Engineer: The target is Immunity protein 35 domain-containing protein, possibly just one domain of it. Its site is mostly loops, with a few helix and strand residues, and the binder is a 90-residue minibinder.

Target sequence: MARRRRDPETLISIESARQIAEQFLDAEVRGRFSYPIVIVDYAVKDLNDVYVFPYNGKAYVEADDWHQAMAGNSPVVVDKRTGEARFSA

Starting binder: MKIKLIAPEDIKGDKYVLFKLDEEDELTIIIYDSEEEAEKAKAEAEEEEGEEEEEENRKWHIMAFNVNEGGSEELAMKHLLEVILKKLNQ

Predicted structure:
């Protein structure tokens, strides 16, 4: 039995984190592309301290349309405690 | 497979990649600073190579290549190759 089994704070839900990631994409990514950018929902990761939200062109994600594919792009990472969003390293 | 890579000195930011697997299974990857440059290069290459029917995977393709601020160029290049190879194996 763990000696200190209290969560110190309420963690941000994945649903709230996803909205934060959407806002981050609006601010940092979507203005640079002429096509819609979406979070790749089936690839979202729920790690110990962060959520990870990969993203790509909508047509690539939904229809395998190569013309909207991108590579090299770091996922959006959202801190579970603070809600701070950043690109992954 | 042989890989031929032509890239600018700085690959960070909003780049575009033109790539093709030729009939000798050499993969050419060329990174441009803009979509306009990549599209122009694609059109010129297609004009020079003519109208020969090719498998879709052996035609020239363009893809966005975006190395975010703070991102690792090495990991981004690895990811680029992984995505290209995935597409070429479809």
């Amino acid at each position: 039995m763990a000696r200190r089994r209290r969560d110190p704070e309420t963690l941000i839900s994945i649903e709230s984190a996803r909205q934060i990631a959407e806002q981050f994409l609006d601010a940092e990514v979507r203005g640079r592309f002429s096509y819609p950018i979406v979070i790749v929902d089936y690839a979202v990761k729920d790690l110990n301290d962060v959520y990870v939200f990969p993203y790509n062109g909508k047509a690539y994600v939904e229809a395998d349309d190569w013309h909207q594919a991108m590579a090299g792009n770091s996922p959006v990472v959202v801190d579970k405690r603070t809600g701070e969003a950043r690109f992954s390293a | 497979m042989k890989i031929k890579l032509i890239a600018p000195e700085d690959i960070k930011g909003d780049k575009y990649v033109l790539f093709k697997l030729d009939e000798e299974d050499e993969l050419t990857i060329i990174i441009y600073d803009s979509e306009e440059e990549a599209e122009k290069a694609k059109a010129e290459a297609e004009e020079e190579e003519g109208e020969e029917e090719e498998e879709e995977n052996r035609k020239w393709h363009i893809m966005a290549f975006n190395v975010n601020e703070g991102g690792s160029e090495e990991l981004a290049m690895k990811h680029l190759l992984e995505v290209i190879l995935k597409k070429l194996n479809q």

How do they meet?

Analyst: Every structure and outcome here is computed, not measured, and real binding may differ. The binder's fourth strand lies along a target loop, with A64 and N66 making backbone hydrogen bonds to the stretch from target A69 to N73. Binder M63, F65 and the second helix pack around target W66, A71 and G72, while binder D14 forms a salt bridge with target R32.

Engineer: The starting binder is our parent sequence until a trial improves on it. What does the swap K87M do?

Analyst: It is predicted to be harmless but no gain, so the parent sequence stays. This second-helix position rests against target W66 as either lysine or methionine, both of which offer a long aliphatic stretch. Binder Q90 loses its hydrogen bond to target D64, with no evident net cost.

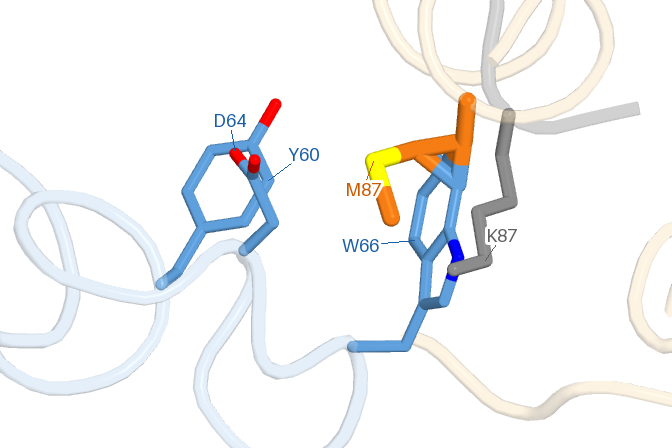
K87M near target Y60, D64 and W66, with the old side chain gray, the new one orange and target residues blue. Dashes in these pictures mark polar contacts in a single prediction; the description keeps to bonds found in a majority of the models.

Engineer: What about G71S together with K87Y?

Analyst: The pair is predicted to bind better, and both swaps enter the parent sequence. In a binder loop, G71 only grazes target S74 and A89, whereas serine hydrogen bonds to S74 and the backbone of S88. Binder Y87 keeps the contact with target W66, now offering an aromatic ring, and the bond from binder Q90 to target D64 goes. Either swap could supply the gain.

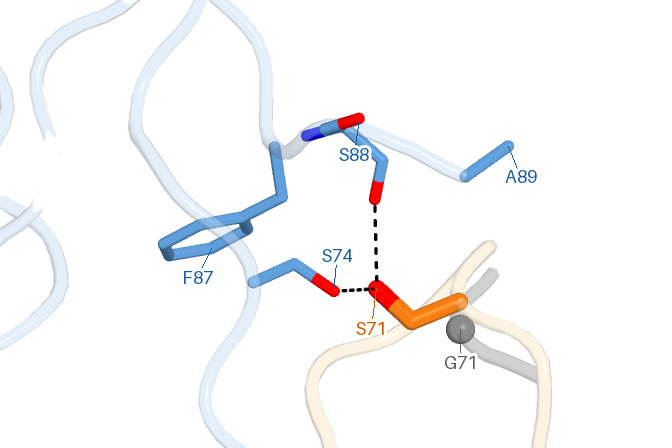
G71S beside target S74, F87, S88 and A89.

Engineer: How does H79N, in the second helix, fare?

Analyst: It is computed to be neutral and is not kept. Asparagine preserves histidine's hydrogen bond to the backbone of target G72 but gives up its packing against target A71. That suggests this particular packing is dispensable.

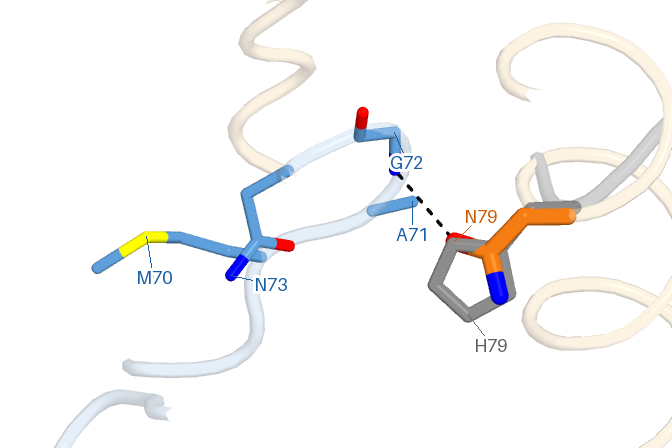
H79N with target M70, A71, G72 and N73.

Engineer: And N68Y, in the loop after the fourth strand?

Analyst: This swap is predicted to be helpful and is carried forward. Asparagine hydrogen bonds to target Y55 and the S74 backbone, and touches F87. Tyrosine drops those bonds and lies against target R32 and F87, while binder N66 gains contact with target M70. A broad ring may suit the arginine and phenylalanine surfaces better than a small amide does.

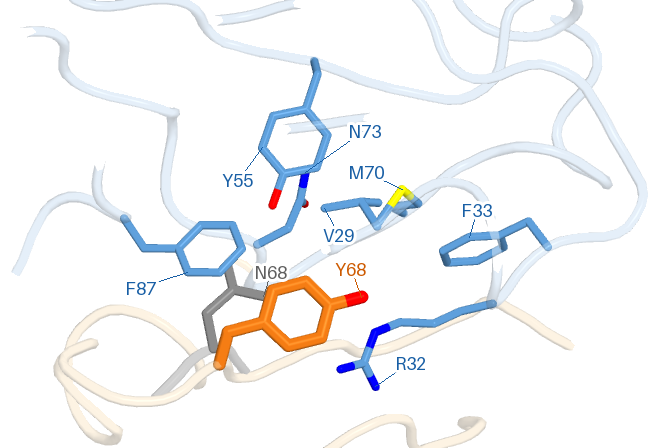
N68Y among target V29, R32, F33, Y55, M70, N73 and F87.

Engineer: What happens with N66P, in the strand itself?

Analyst: It is computed to be favorable, and proline joins the parent sequence. Asparagine touches target M70 and makes backbone hydrogen bonds with A71 and N73. Proline, which has no backbone NH, loses those bonds but nestles against target F33, M70 and N73. The added packing, perhaps with a stiffer backbone, seems to outweigh the loss.

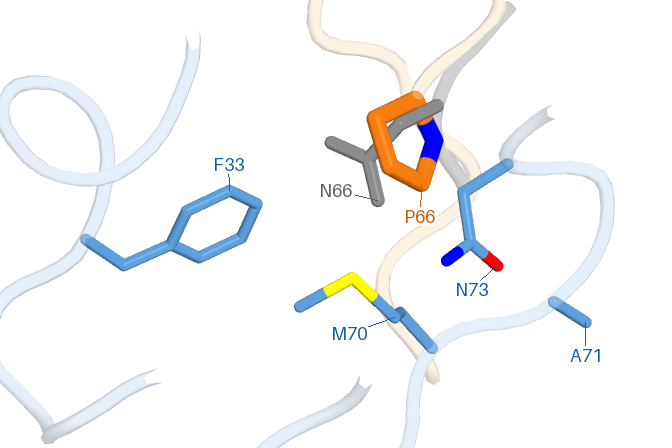
N66P next to target F33, M70, A71 and N73.

Engineer: How does a trial with A64R and Y68T turn out?

Analyst: That design is predicted to bind worse and is set aside. Binder R64 keeps alanine's contacts with target M70 and A71 and reaches F33, while binder P66 loses F33 and N73. Binder T68 retains target F87 and bonds to the S74 backbone but gives up R32, and binder S71 loses its bond to S74. Crowding by arginine or removal of the ring could be responsible.

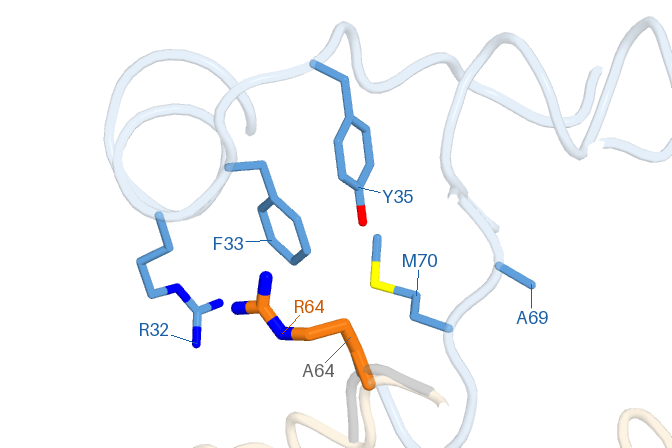
A64R with target R32, F33, Y35, A69 and M70.

Engineer: What about Y32F, in the binder's third strand?

Analyst: Predicted binding is about the same, so the parent sequence keeps tyrosine. Neither ring makes a lasting contact with the target, which probably explains why the hydroxyl matters little.

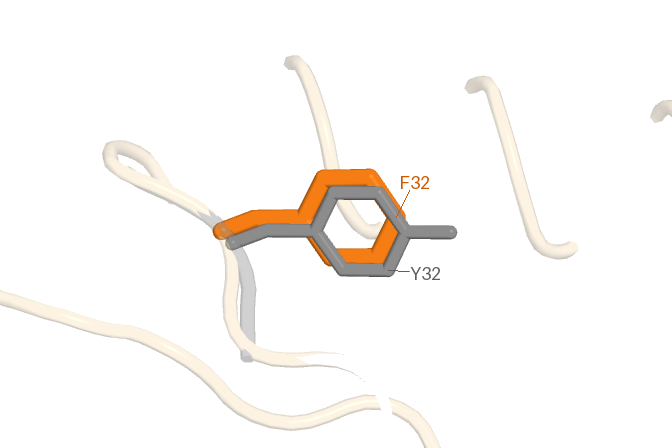
Y32F, with no target residue near enough to draw.

Engineer: And L80K, in the second helix?

Analyst: It is predicted to be very harmful and is rejected. Leucine sits against target A71, but with lysine the binder cannot be placed reliably, so there are no new contacts to interpret. A charge is plausibly a poor match for the nonpolar surface around that alanine.

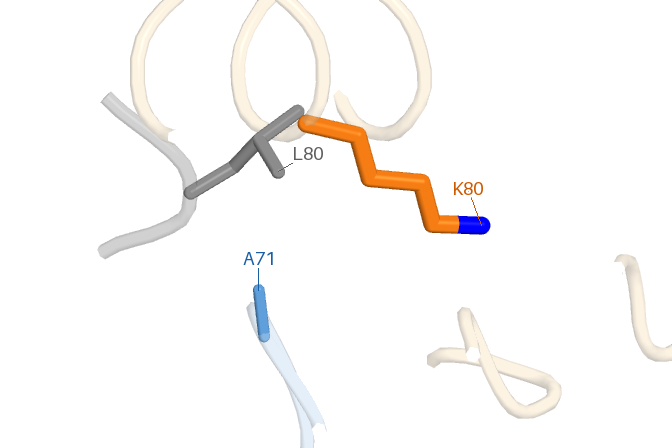
L80K and target A71.

Engineer: What does S71L do to the binder?

Analyst: The result is predicted to bind worse, so serine stays. In place of serine's hydrogen bond to target S74, leucine touches target G72 and uses its backbone to bond with S74 and S88. Binder A76 meanwhile loses contact with G72. The bulkier residue may intrude where the helix meets the target loop.

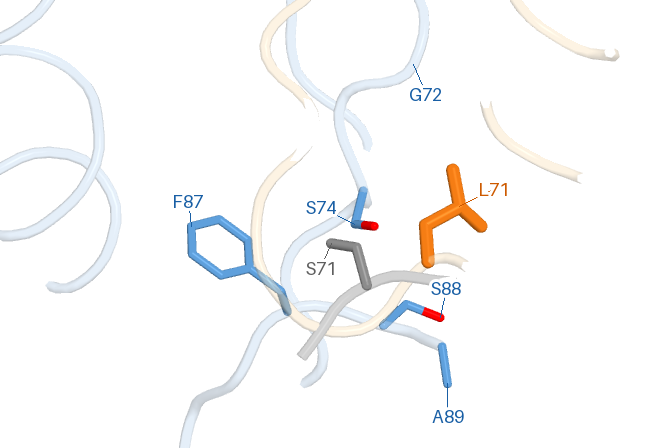
S71L near target G72, S74, F87, S88 and A89.

Engineer: D14K reverses a charge in the second strand. What follows?

Analyst: It is computed to be strongly unfavorable and is dropped. Lysine touches target R32 and F33 and bonds to the R32 backbone, but aspartate's salt bridge is gone. Binder M63 also shifts from target W66 to A71. Putting a positive charge beside arginine likely costs more than the new contacts return.

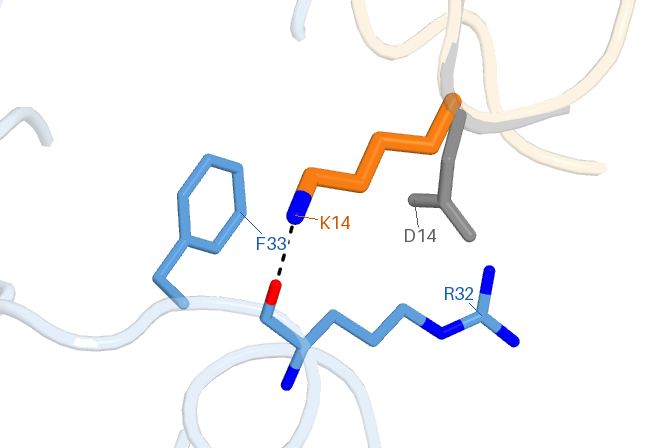
D14K beside target R32 and F33.

Engineer: How about A64V with H79Y?

Analyst: Together they are predicted to bind far worse, and neither is kept. In the parent sequence, A64 touches target M70 and bonds to the A71 backbone, while binder H79 lies against target A71 and G72 and bonds to the latter's backbone. The variant has no dependable modelled placement. Both replacements are larger and may crowd the loop, but their effects cannot be separated.

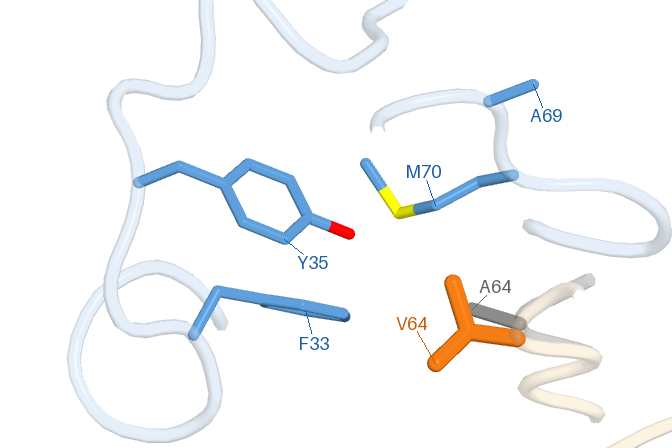
A64V with target F33, Y35, A69 and M70.

Engineer: What comes of the loop swap E69I?

Analyst: It is predicted to be very harmful, so glutamate remains. Binder E69 only brushes target F87, and isoleucine has no persistent target contact. Binder M63 again trades target W66 for A71, but the contacts do not really explain so large a drop.

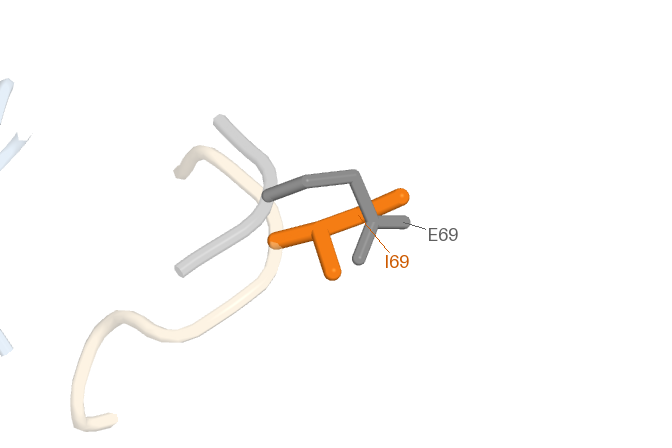
E69I, with no target residue close enough to show.

Engineer: And a trial combining A64E and Y87I?

Analyst: The combination is computed to be highly unfavorable and is discarded. Binder E64 keeps the backbone bond with target A71 but touches F33 instead of M70, while I87, like tyrosine, meets target W66. Binder M63, Y68 and A76 lose target W66, R32 and G72 respectively, although binder H61 gains W66 and Q90 gains target D64. A carboxylate in nonpolar surroundings may be costly, but the isoleucine could contribute too.

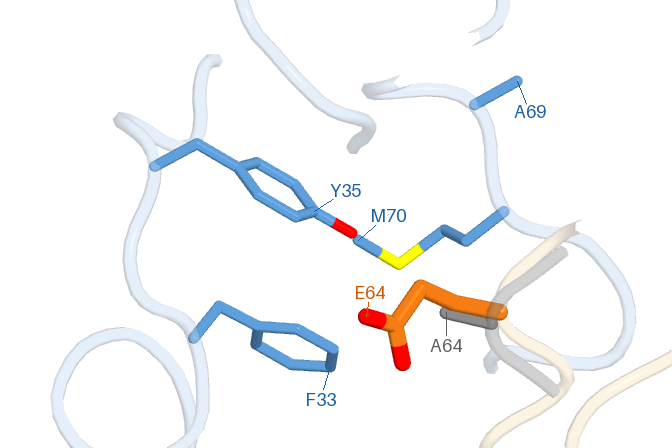
A64E near target F33, Y35, A69 and M70.

Engineer: What about E69Q plus L80V?

Analyst: This design is predicted to bind far worse, leaving the parent sequence unchanged. Glutamine skims target F87 as glutamate does, and valine still touches target A71. Binder K86 loses target W66, while M63 gains A71. Valine is shorter than leucine and less suited to a helix, but both positions are sensitive in single swaps, so neither can take the blame alone.

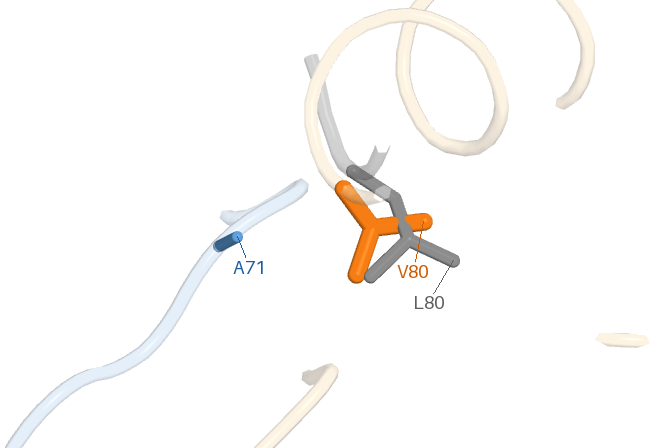
L80V next to target A71.

Engineer: How do D14Y and L80Y fare together?

Analyst: They are predicted to be very harmful and are not carried forward. Binder Y14 loses the salt bridge and packing with target R32, while Y80 still meets target A71. The binder shifts, so that F65 reaches target A69 and Y68 reaches M70 and N73. Binder M63 loses A69, and A64 loses both M70 and its backbone bond with A71. The missing charge, the extra bulk or both may unseat the strand.

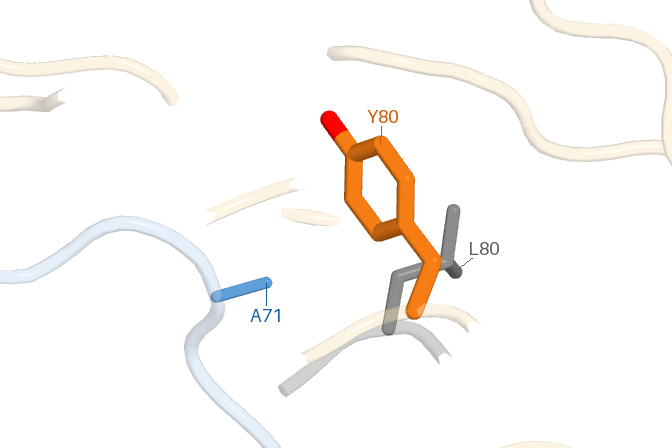
L80Y with target A71, the old binder laid onto the new pose.

Engineer: What does A64M do by itself?

Analyst: It is computed to be strongly unfavorable, so alanine stays. Methionine retains the contact with target M70 and the backbone bond with A71, and extends to F33 and Y35. However, binder P66 loses F33, as it does in the trial with arginine here. I infer that this position prefers a small side chain, which also fits the paired swaps.

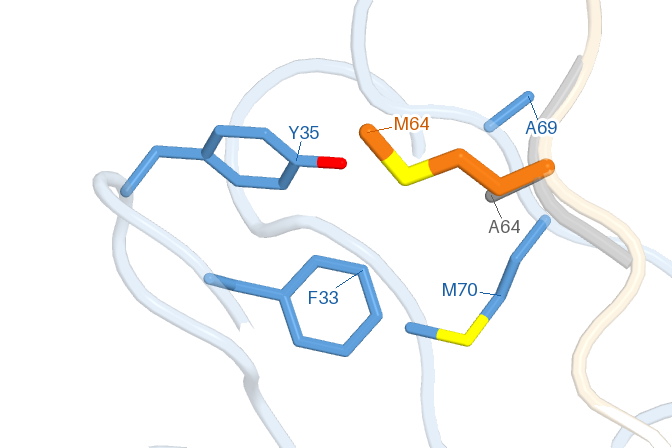
A64M among target F33, Y35, A69 and M70.

Engineer: And S71T?

Analyst: It is predicted to be harmless, with no advantage, and is not adopted. Threonine exchanges serine's hydrogen bond to target S74 for packing against target S74 and F87. Taken with the leucine result, this suggests that modest size matters more here than that particular bond.

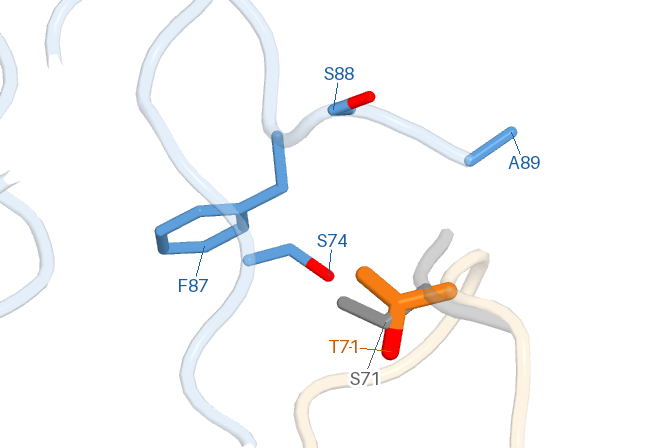
S71T beside target S74, F87, S88 and A89.

Engineer: Which design comes out best overall?

Analyst: The one carrying N66P, N68Y, G71S and K87Y. It is predicted to bind far better than the start, and its interface is modelled with confidence.

Final binder: MKIKLIAPEDIKGDKYVLFKLDEEDELTIIIYDSEEEAEKAKAEAEEEEGEEEEEENRKWHIMAFPVYEGSSEELAMKHLLEVILKYLNQ

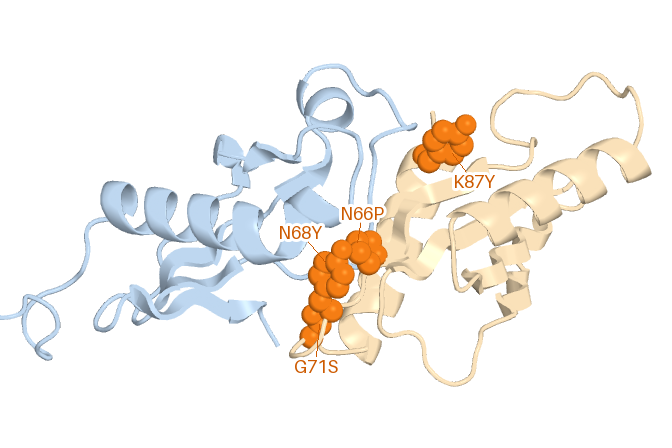
The whole final complex, with the target pale blue, the binder pale orange and side chains that differ from the start as orange spheres.

Engineer: So what does this target want from a binder?

Analyst: The predictions favor a strand fitted closely to the target loop around M70 and A71. On the binder, that means a small A64 making the backbone bond, nonpolar M63 and F65 on either side, and P66 against target F33, M70 and N73. The binder's helix covers target A71 and G72 through A76, L80, V83 and a hydrogen-bonding histidine or asparagine at 79. Binder M63, V83, K86 and Y87 surround target W66.

They also favor an acidic residue at binder 14 facing target R32, an aromatic ring at binder 68 against target R32 and F87, and serine or threonine at binder 71. They disfavor a positive charge at binder 14, extra bulk at 64, leucine at 71, and the tested replacements of L80 and E69, even though E69 hardly meets the target. Extra contacts alone are a poor guide, since a larger side chain can reach more of the target while its neighbours lose their own packing.